Biochemist: The target's only cysteine sits in a loop at the binding site. How does a binder engage that surface? The target is a bacterial rhodanese-like domain-containing protein: MKYLFLLLLTLNAFALDFTKDDLSIVKANFKSGKAVIIDTRSQREWNKGHVNGAKRYEVSDLKKLREKGELEKNIPKDKIIYTHCMAGYRAKRAAEILKERGYDVRPLKKGYPDLIKAGFPKK

The starting design is a 91-residue minibinder: NLKLDEELLEEVKKEIIKIVEQAKDSDEARYRYDVAYDFIFDIFEELRESSSDEEYLDKKEDELYDVADETFLKLLKKFGDKELYDYMINN

Here is the predicted structure of the unmutated complex.
């Protein structure tokens, strides 16, 4: 009984679609300062390597910032916000929180390995 | 009030394997890897609300991420995604 709740949380349907911006567009927007990249992966994954200049916010970090009314303090509302993870699931969850608050958020289907392969700066 | 015991740990391990194993190709396996990581994180955020043993929880959380990683690697080998397999091994 108490674990049935856990089974119901395994897959979610999302209202948001992945961005159609290809990685060349994403990189150009990031390099120019027009966009911020949010890495929605775990600390464990971030420590193994991340895009240099990205910011890390997991879904729960964004929920906490929203509860405190501090999203706008931490994430610029006047920029394009790309979210990424490994394959887009976490990126979409994060994007729904930001979209609700009126951000131009564009979740990526492409994950961190794809970004590095495309020549994004690694740190 | 969620508490980590052996019954919950075993159930979570089974669910992680189930989430990832159902993938039919490498792209779906990557997506289900994300789902598994998110599932583990959400459970452990809830566990931390009711427990002060952070070192024990951190250790168990890492063990569950290892289960997801191991299951994912098996699928990448099965599906012949050598590039992503090698990426995972070398990171």
């Amino acid at each position: 009984m108490k674990y049935l709740f856990l089974l119901l949380l395994t897959l979610n349907a999302f209202a948001l679609d992945f961005t159609k911006d290809d990685l060349s567009i994403v990189k150009a927007n990031f390099k120019s300062g027009k966009a911020v990249i949010i890495d929605t992966r775990s600390q464990r994954e971030w420590n193994k390597g991340h895009v240099n200049g990205a910011k890390r916010y997991e879904v729960s970090d964004l929920k906490k910032l929203r509860e405190k009314g501090e999203l706008e303090k931490n994430i610029p509302k006047d920029k394009i916000i790309y979210t990424h993870c490994m394959a887009g699931y976490r990126a979409k969850r994060a994007a729904e929180i930001l979209k609700e608050r009126g951000y131009d958020v564009r979740p990526l289907k492409k994950g961190y390995p794809d970004l590095i392969k495309a020549g994004f700066p690694k740190k | 009030n969620l508490k980590l015991d052996e019954e919950l740990l075993e159930e979570v391990k089974k669910e992680i394997i189930k989430i990832v194993e159902q993938a039919k190709d490498s792209d779906e396996a990557r997506y289900r890897y994300d789902v598994a990581y998110d599932f583990i994180f959400d459970i452990f955020e809830e566990l931390r609300e009711s427990s002060s043993d952070e070192e024990y929880l951190d250790k168990k959380e890492d063990e569950l991420y290892d289960v997801a990683d191991e299951t994912f690697l098996k699928l990448l080998k099965k599906f012949g995604d050598k590039e992503l397999y090698d990426y995972m091994i070398n990171n």

Structural biologist: Every structure and binding effect here is a computer prediction, with nothing measured. The binder's second helix lies across the target's C85 loop, while its first meets the target's N-terminal segment.

Biochemist: What happens in the first round, with Y33F and D66W?

Structural biologist: Binder Y33 rests against target M86, and binder D66 forms a salt bridge with target R44. The pair is expected to reduce affinity. F33 keeps its contact, but W66 only grazes R44. The lost charge pairing may be responsible, though neither change is tested alone.

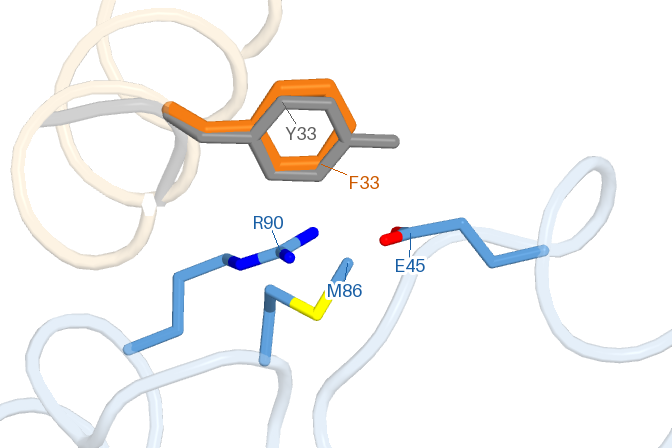
Y33F near target E45, M86 and R90, with the old side chain gray, the new one orange and target residues blue. The close-ups each come from a single predicted structure, whose polar contacts are dashed; some don't hold up in repeat predictions, and the text doesn't count them.

Biochemist: And R30Y with Y65Q?

Structural biologist: Binder R30 hydrogen-bonds to the backbone of target M86 and pairs with target D114; binder Y65 lies against target R44. Here affinity is expected to fall sharply. Y30 keeps the hydrogen bond but loses the salt bridge, Q65 still meets R44, and binder D34 loses its bond to M86. A bulky ring may disturb the fit around the loop, but Q65 could share the blame.

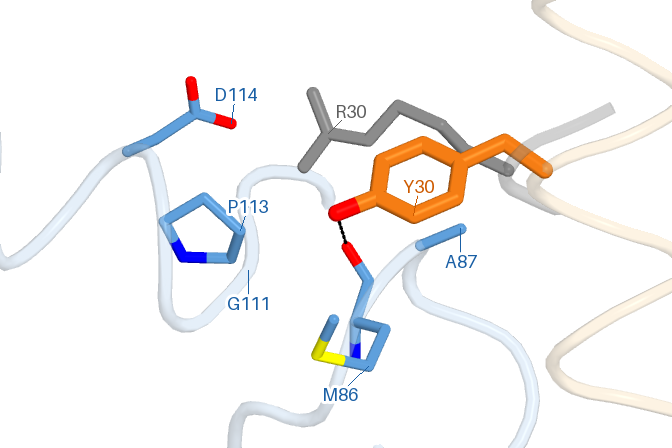
R30Y beside target M86, A87 and D114.

Biochemist: What about R32L?

Structural biologist: Binder R32 only brushes target L11. Expected affinity stays about the same. Leucine is just as peripheral, which probably explains why charge matters little here.

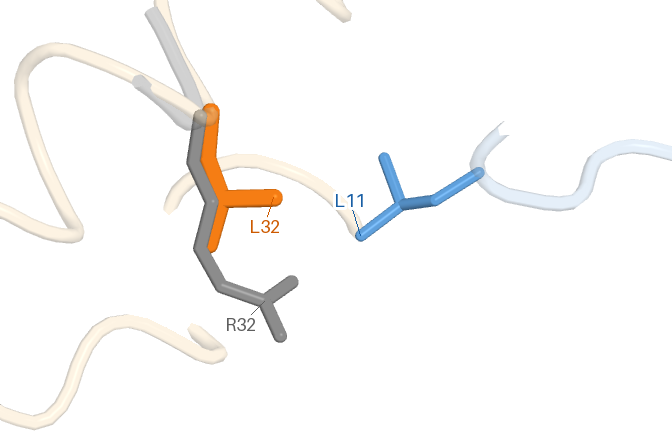
R32L near target L11.

Biochemist: How does E15H fare?

Structural biologist: Binder E15, in the first helix, touches target L7. The change is expected to leave affinity essentially level. Histidine finds no lasting partner, suggesting that the original contact contributes little.

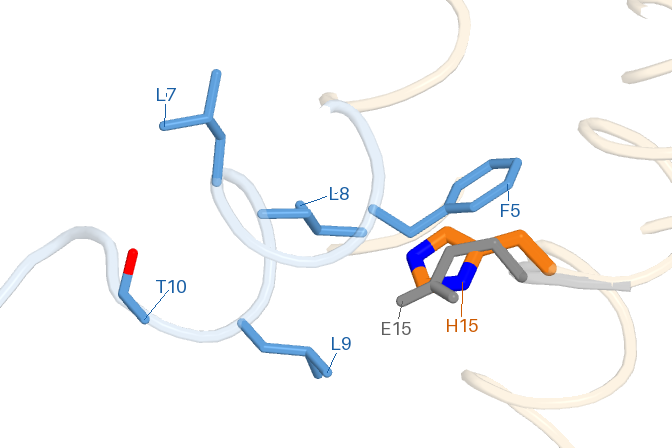
E15H near target L7 and its neighbors.

Biochemist: What do F72Y and E83L do together?

Structural biologist: Binder F72 is at the fringe of target M86, and binder E83 pairs with target K117. No real shift in affinity is expected. Y72 stays marginal and L83 hardly reaches K117, so that salt bridge looks dispensable, unless new contacts elsewhere with M86 and A87 compensate.

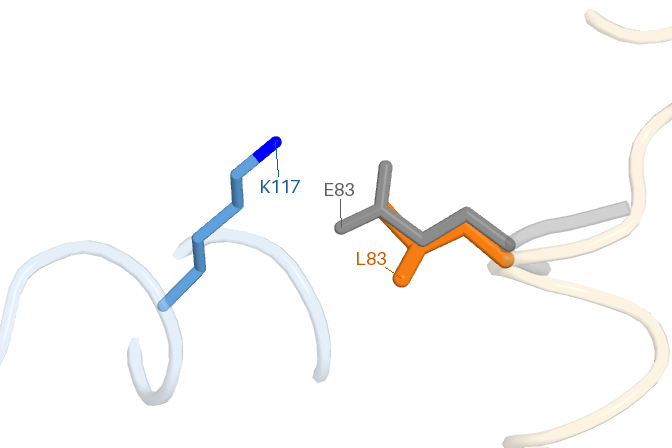
E83L beside target K117.

Biochemist: And D34Y?

Structural biologist: Binder D34 nestles against target C85, hydrogen-bonds to the backbone of M86, A87, G88 and Y89, and forms a salt bridge with R90. Tyrosine is expected to reduce affinity greatly. No reliable bound arrangement emerges. Presumably the loop's backbone amides cradle a small anion, and a large neutral ring cannot substitute.

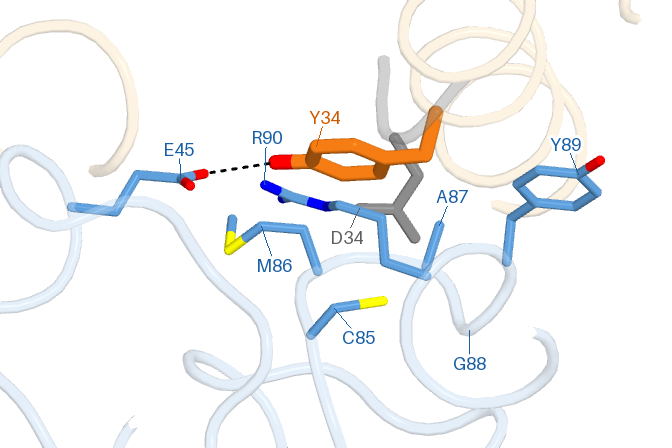
D34Y at the target loop, from C85 to R90.

Biochemist: What follows from D66L with Y87E?

Structural biologist: Binder D66 pairs with target R44, while binder Y87 sits against target Y112 and P113. Together the changes are expected to reduce affinity. L66 touches R44 without complementing its charge, and E87 scarcely reaches Y112 and K122. Either the lost salt bridge or the lost aromatic surface could account for it.

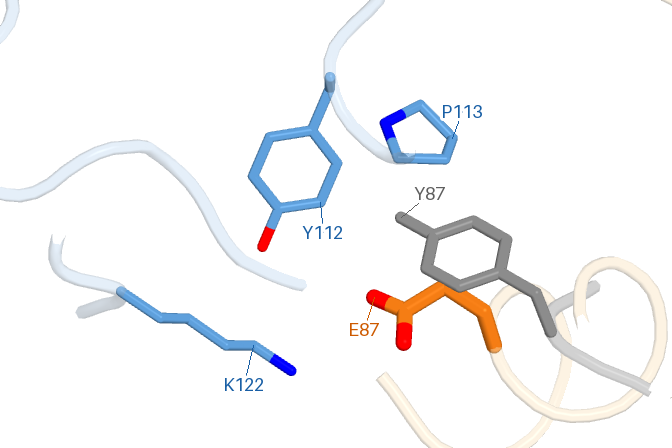
Y87E near target Y112, P113 and K122.

Biochemist: How about L8F?

Structural biologist: Binder L8 contacts target Y3 and shares a backbone hydrogen bond with it. Affinity is expected to hold roughly steady. F8 retains the contact without the bond, and its ring seems to offer no net advantage.

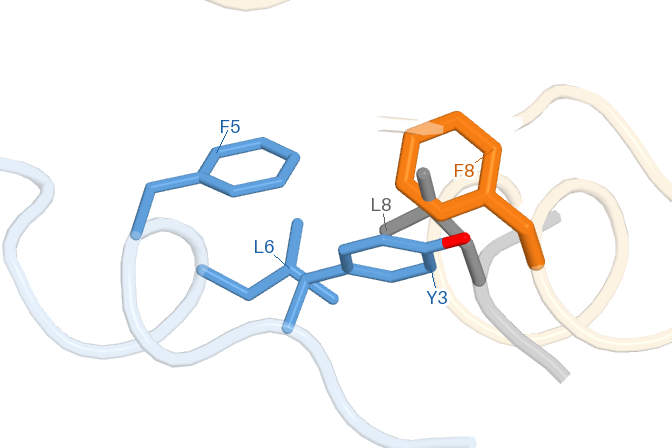
L8F beside target Y3, F5 and L6.

Biochemist: And L8K together with E11K?

Structural biologist: Binder L8 and E11 both lean on target Y3. The expected affinity is little changed. Neither lysine holds on to the target, so this patch probably carries little of the interface.

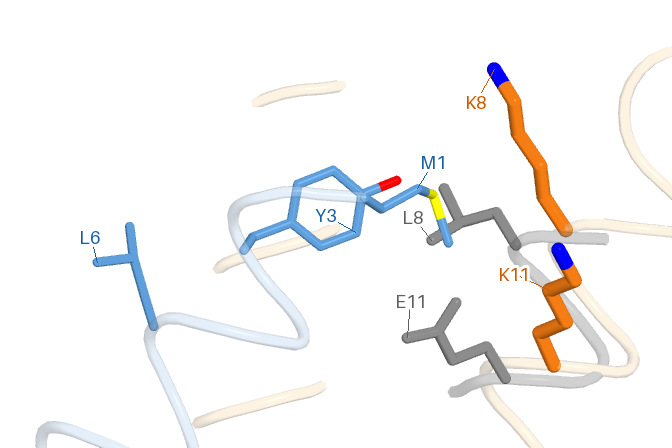
L8K and E11K near target M1, Y3 and L6.

Biochemist: What does D34S do?

Structural biologist: It replaces the binder aspartate that engages the loop backbone and target R90. A large drop in affinity is expected. Serine manages a hydrogen bond to R90 but loses the backbone network. With tyrosine also faring badly, the site appears to need the carboxylate itself; being small and polar is insufficient.

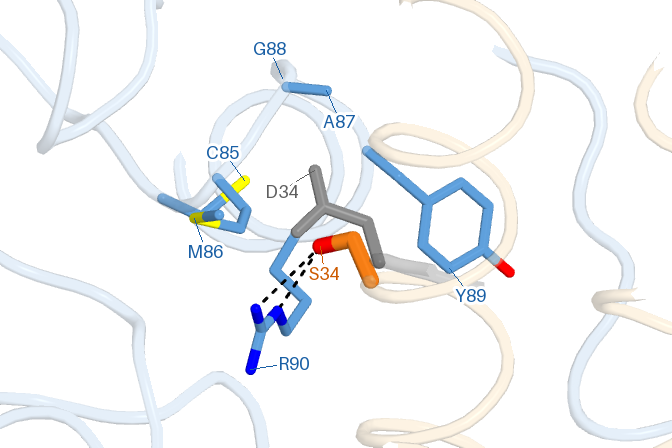
D34S beside target C85, M86, A87, G88, Y89 and R90.

Biochemist: And Y87F?

Structural biologist: Binder Y87 lies against target Y112 and P113. Removing its hydroxyl is expected to enhance affinity, so this becomes the parent sequence. F87 keeps those partners and adds I116; elsewhere, binder Y33 gains a hydrogen bond to target E45. A nonpolar ring likely suits this hydrophobic patch, consistent with the earlier glutamate result.

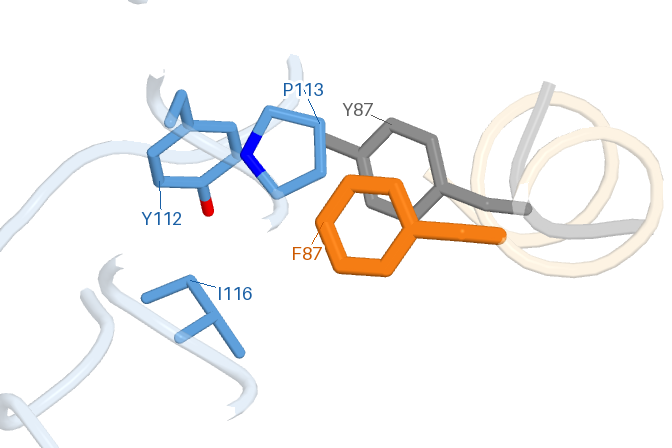
Y87F against target Y112, P113 and I116.

Biochemist: What does Y37D do to that parent sequence?

Structural biologist: Binder Y37 contacts target S42, E45 and R90 and hydrogen-bonds to R44. Aspartate is expected to reduce affinity. It forms a salt bridge with R90 but sits close to the negative E45, which loses its bond to binder Y33. Repulsion and lost ring contacts probably outweigh the new pairing.

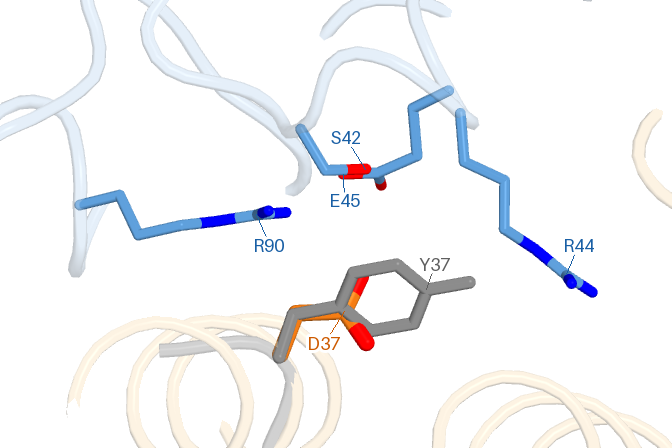
Y37D among target S42, R44, E45 and R90.

Biochemist: How does Y31W compare?

Structural biologist: Binder Y31 touches target A87 and Y89. Affinity is expected to remain about where it is, and the parent sequence stands. Tryptophan keeps Y89 and trades A87 for F18 and G88, apparently an even exchange.

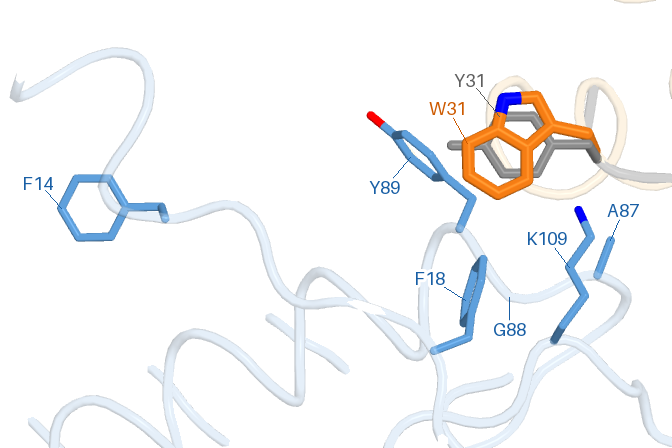
Y31W near target F18, A87, G88 and Y89.

Biochemist: And Y31W combined with F41E?

Structural biologist: Besides the Y31 contacts, the parent sequence has binder F41 against target E58 and S60. The combination is expected to enhance affinity, and both changes enter the parent sequence. W31 now also reaches target F14, while E41 hydrogen-bonds to S60. Since Y31W alone makes little difference, F41E seems to matter, by itself or in concert. A polar residue may suit this polar surface, but E41 lies near the like-charged E58, so the contacts explain the gain only partly.

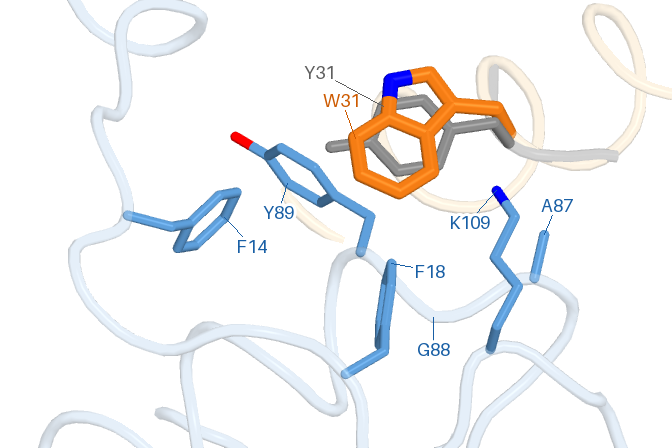
Y31W near target F14, F18, G88 and Y89.

Biochemist: What about K14E with S51Q?

Structural biologist: Neither binder residue has a stable target contact. The round is expected to have little effect on affinity. The replacements also stay clear of the target. Binder E41 loses touch with S60, hinting that its hydrogen bond is not essential.

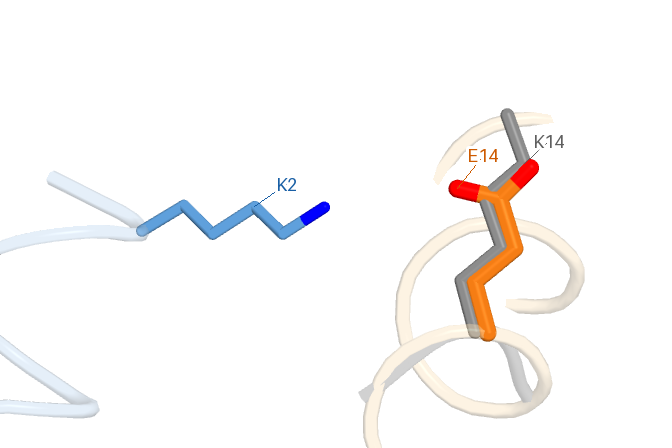
K14E with target K2.

Biochemist: And R30A with E41K?

Structural biologist: Binder R30 engages target M86 and D114, and binder E41 sits by target E58 and S60. Expected affinity is about equal to that of the parent sequence. A30 gives up the hydrogen bond and salt bridge, while K41 pairs with E58. A loss and a gain may cancel, or both positions may tolerate these substitutions.

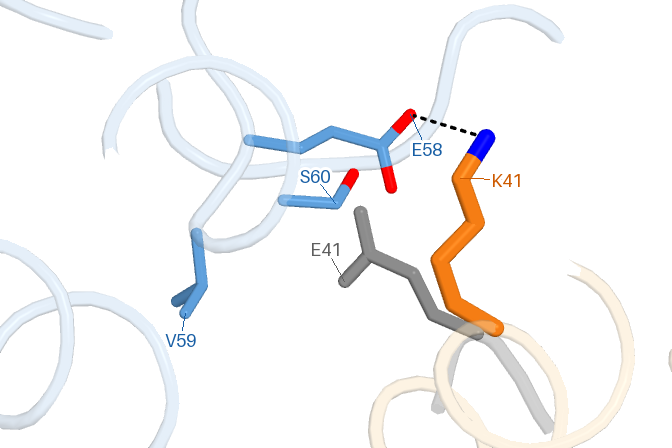
E41K beside target E58, V59 and S60.

Biochemist: Which design comes out best overall?

Structural biologist: The one carrying Y31W, F41E and Y87F. It has a confidently modelled interface and is expected to enhance affinity greatly over the start. Its sequence is: NLKLDEELLEEVKKEIIKIVEQAKDSDEARWRYDVAYDFIEDIFEELRESSSDEEYLDKKEDELYDVADETFLKLLKKFGDKELYDFMINN

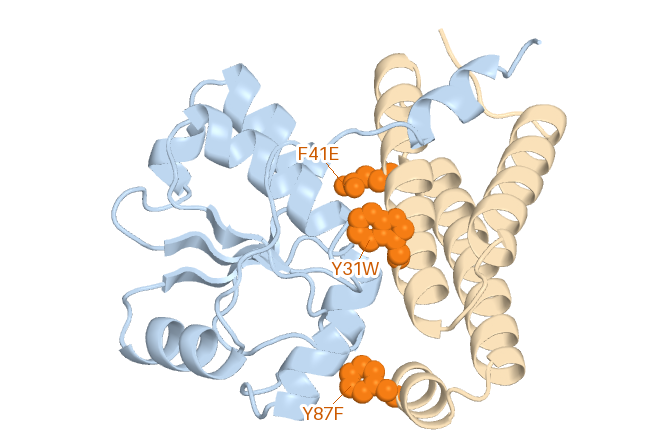
The final complex, with the target pale blue, the binder pale orange and side chains that differ from the start as orange spheres.

Biochemist: So what does this target want from a binder?

Structural biologist: Above all, the predictions favor aspartate at binder position 34, facing the C85 loop and target R90. They also favor tyrosine at 37 beside target R44 and E45, and phenylalanine at 87 against target Y112, P113 and I116. Tryptophan at 31 works well alongside a polar residue at 41. An acid at 66, facing R44, looks worth keeping, though that evidence comes from paired changes.

Positions 8, 11, 15 and 32 appear forgiving. The predictions argue against losing the carboxylate at 34 or placing one at 37, and more tentatively against an acid at 87 or tyrosine at 30 combined with glutamine at 65.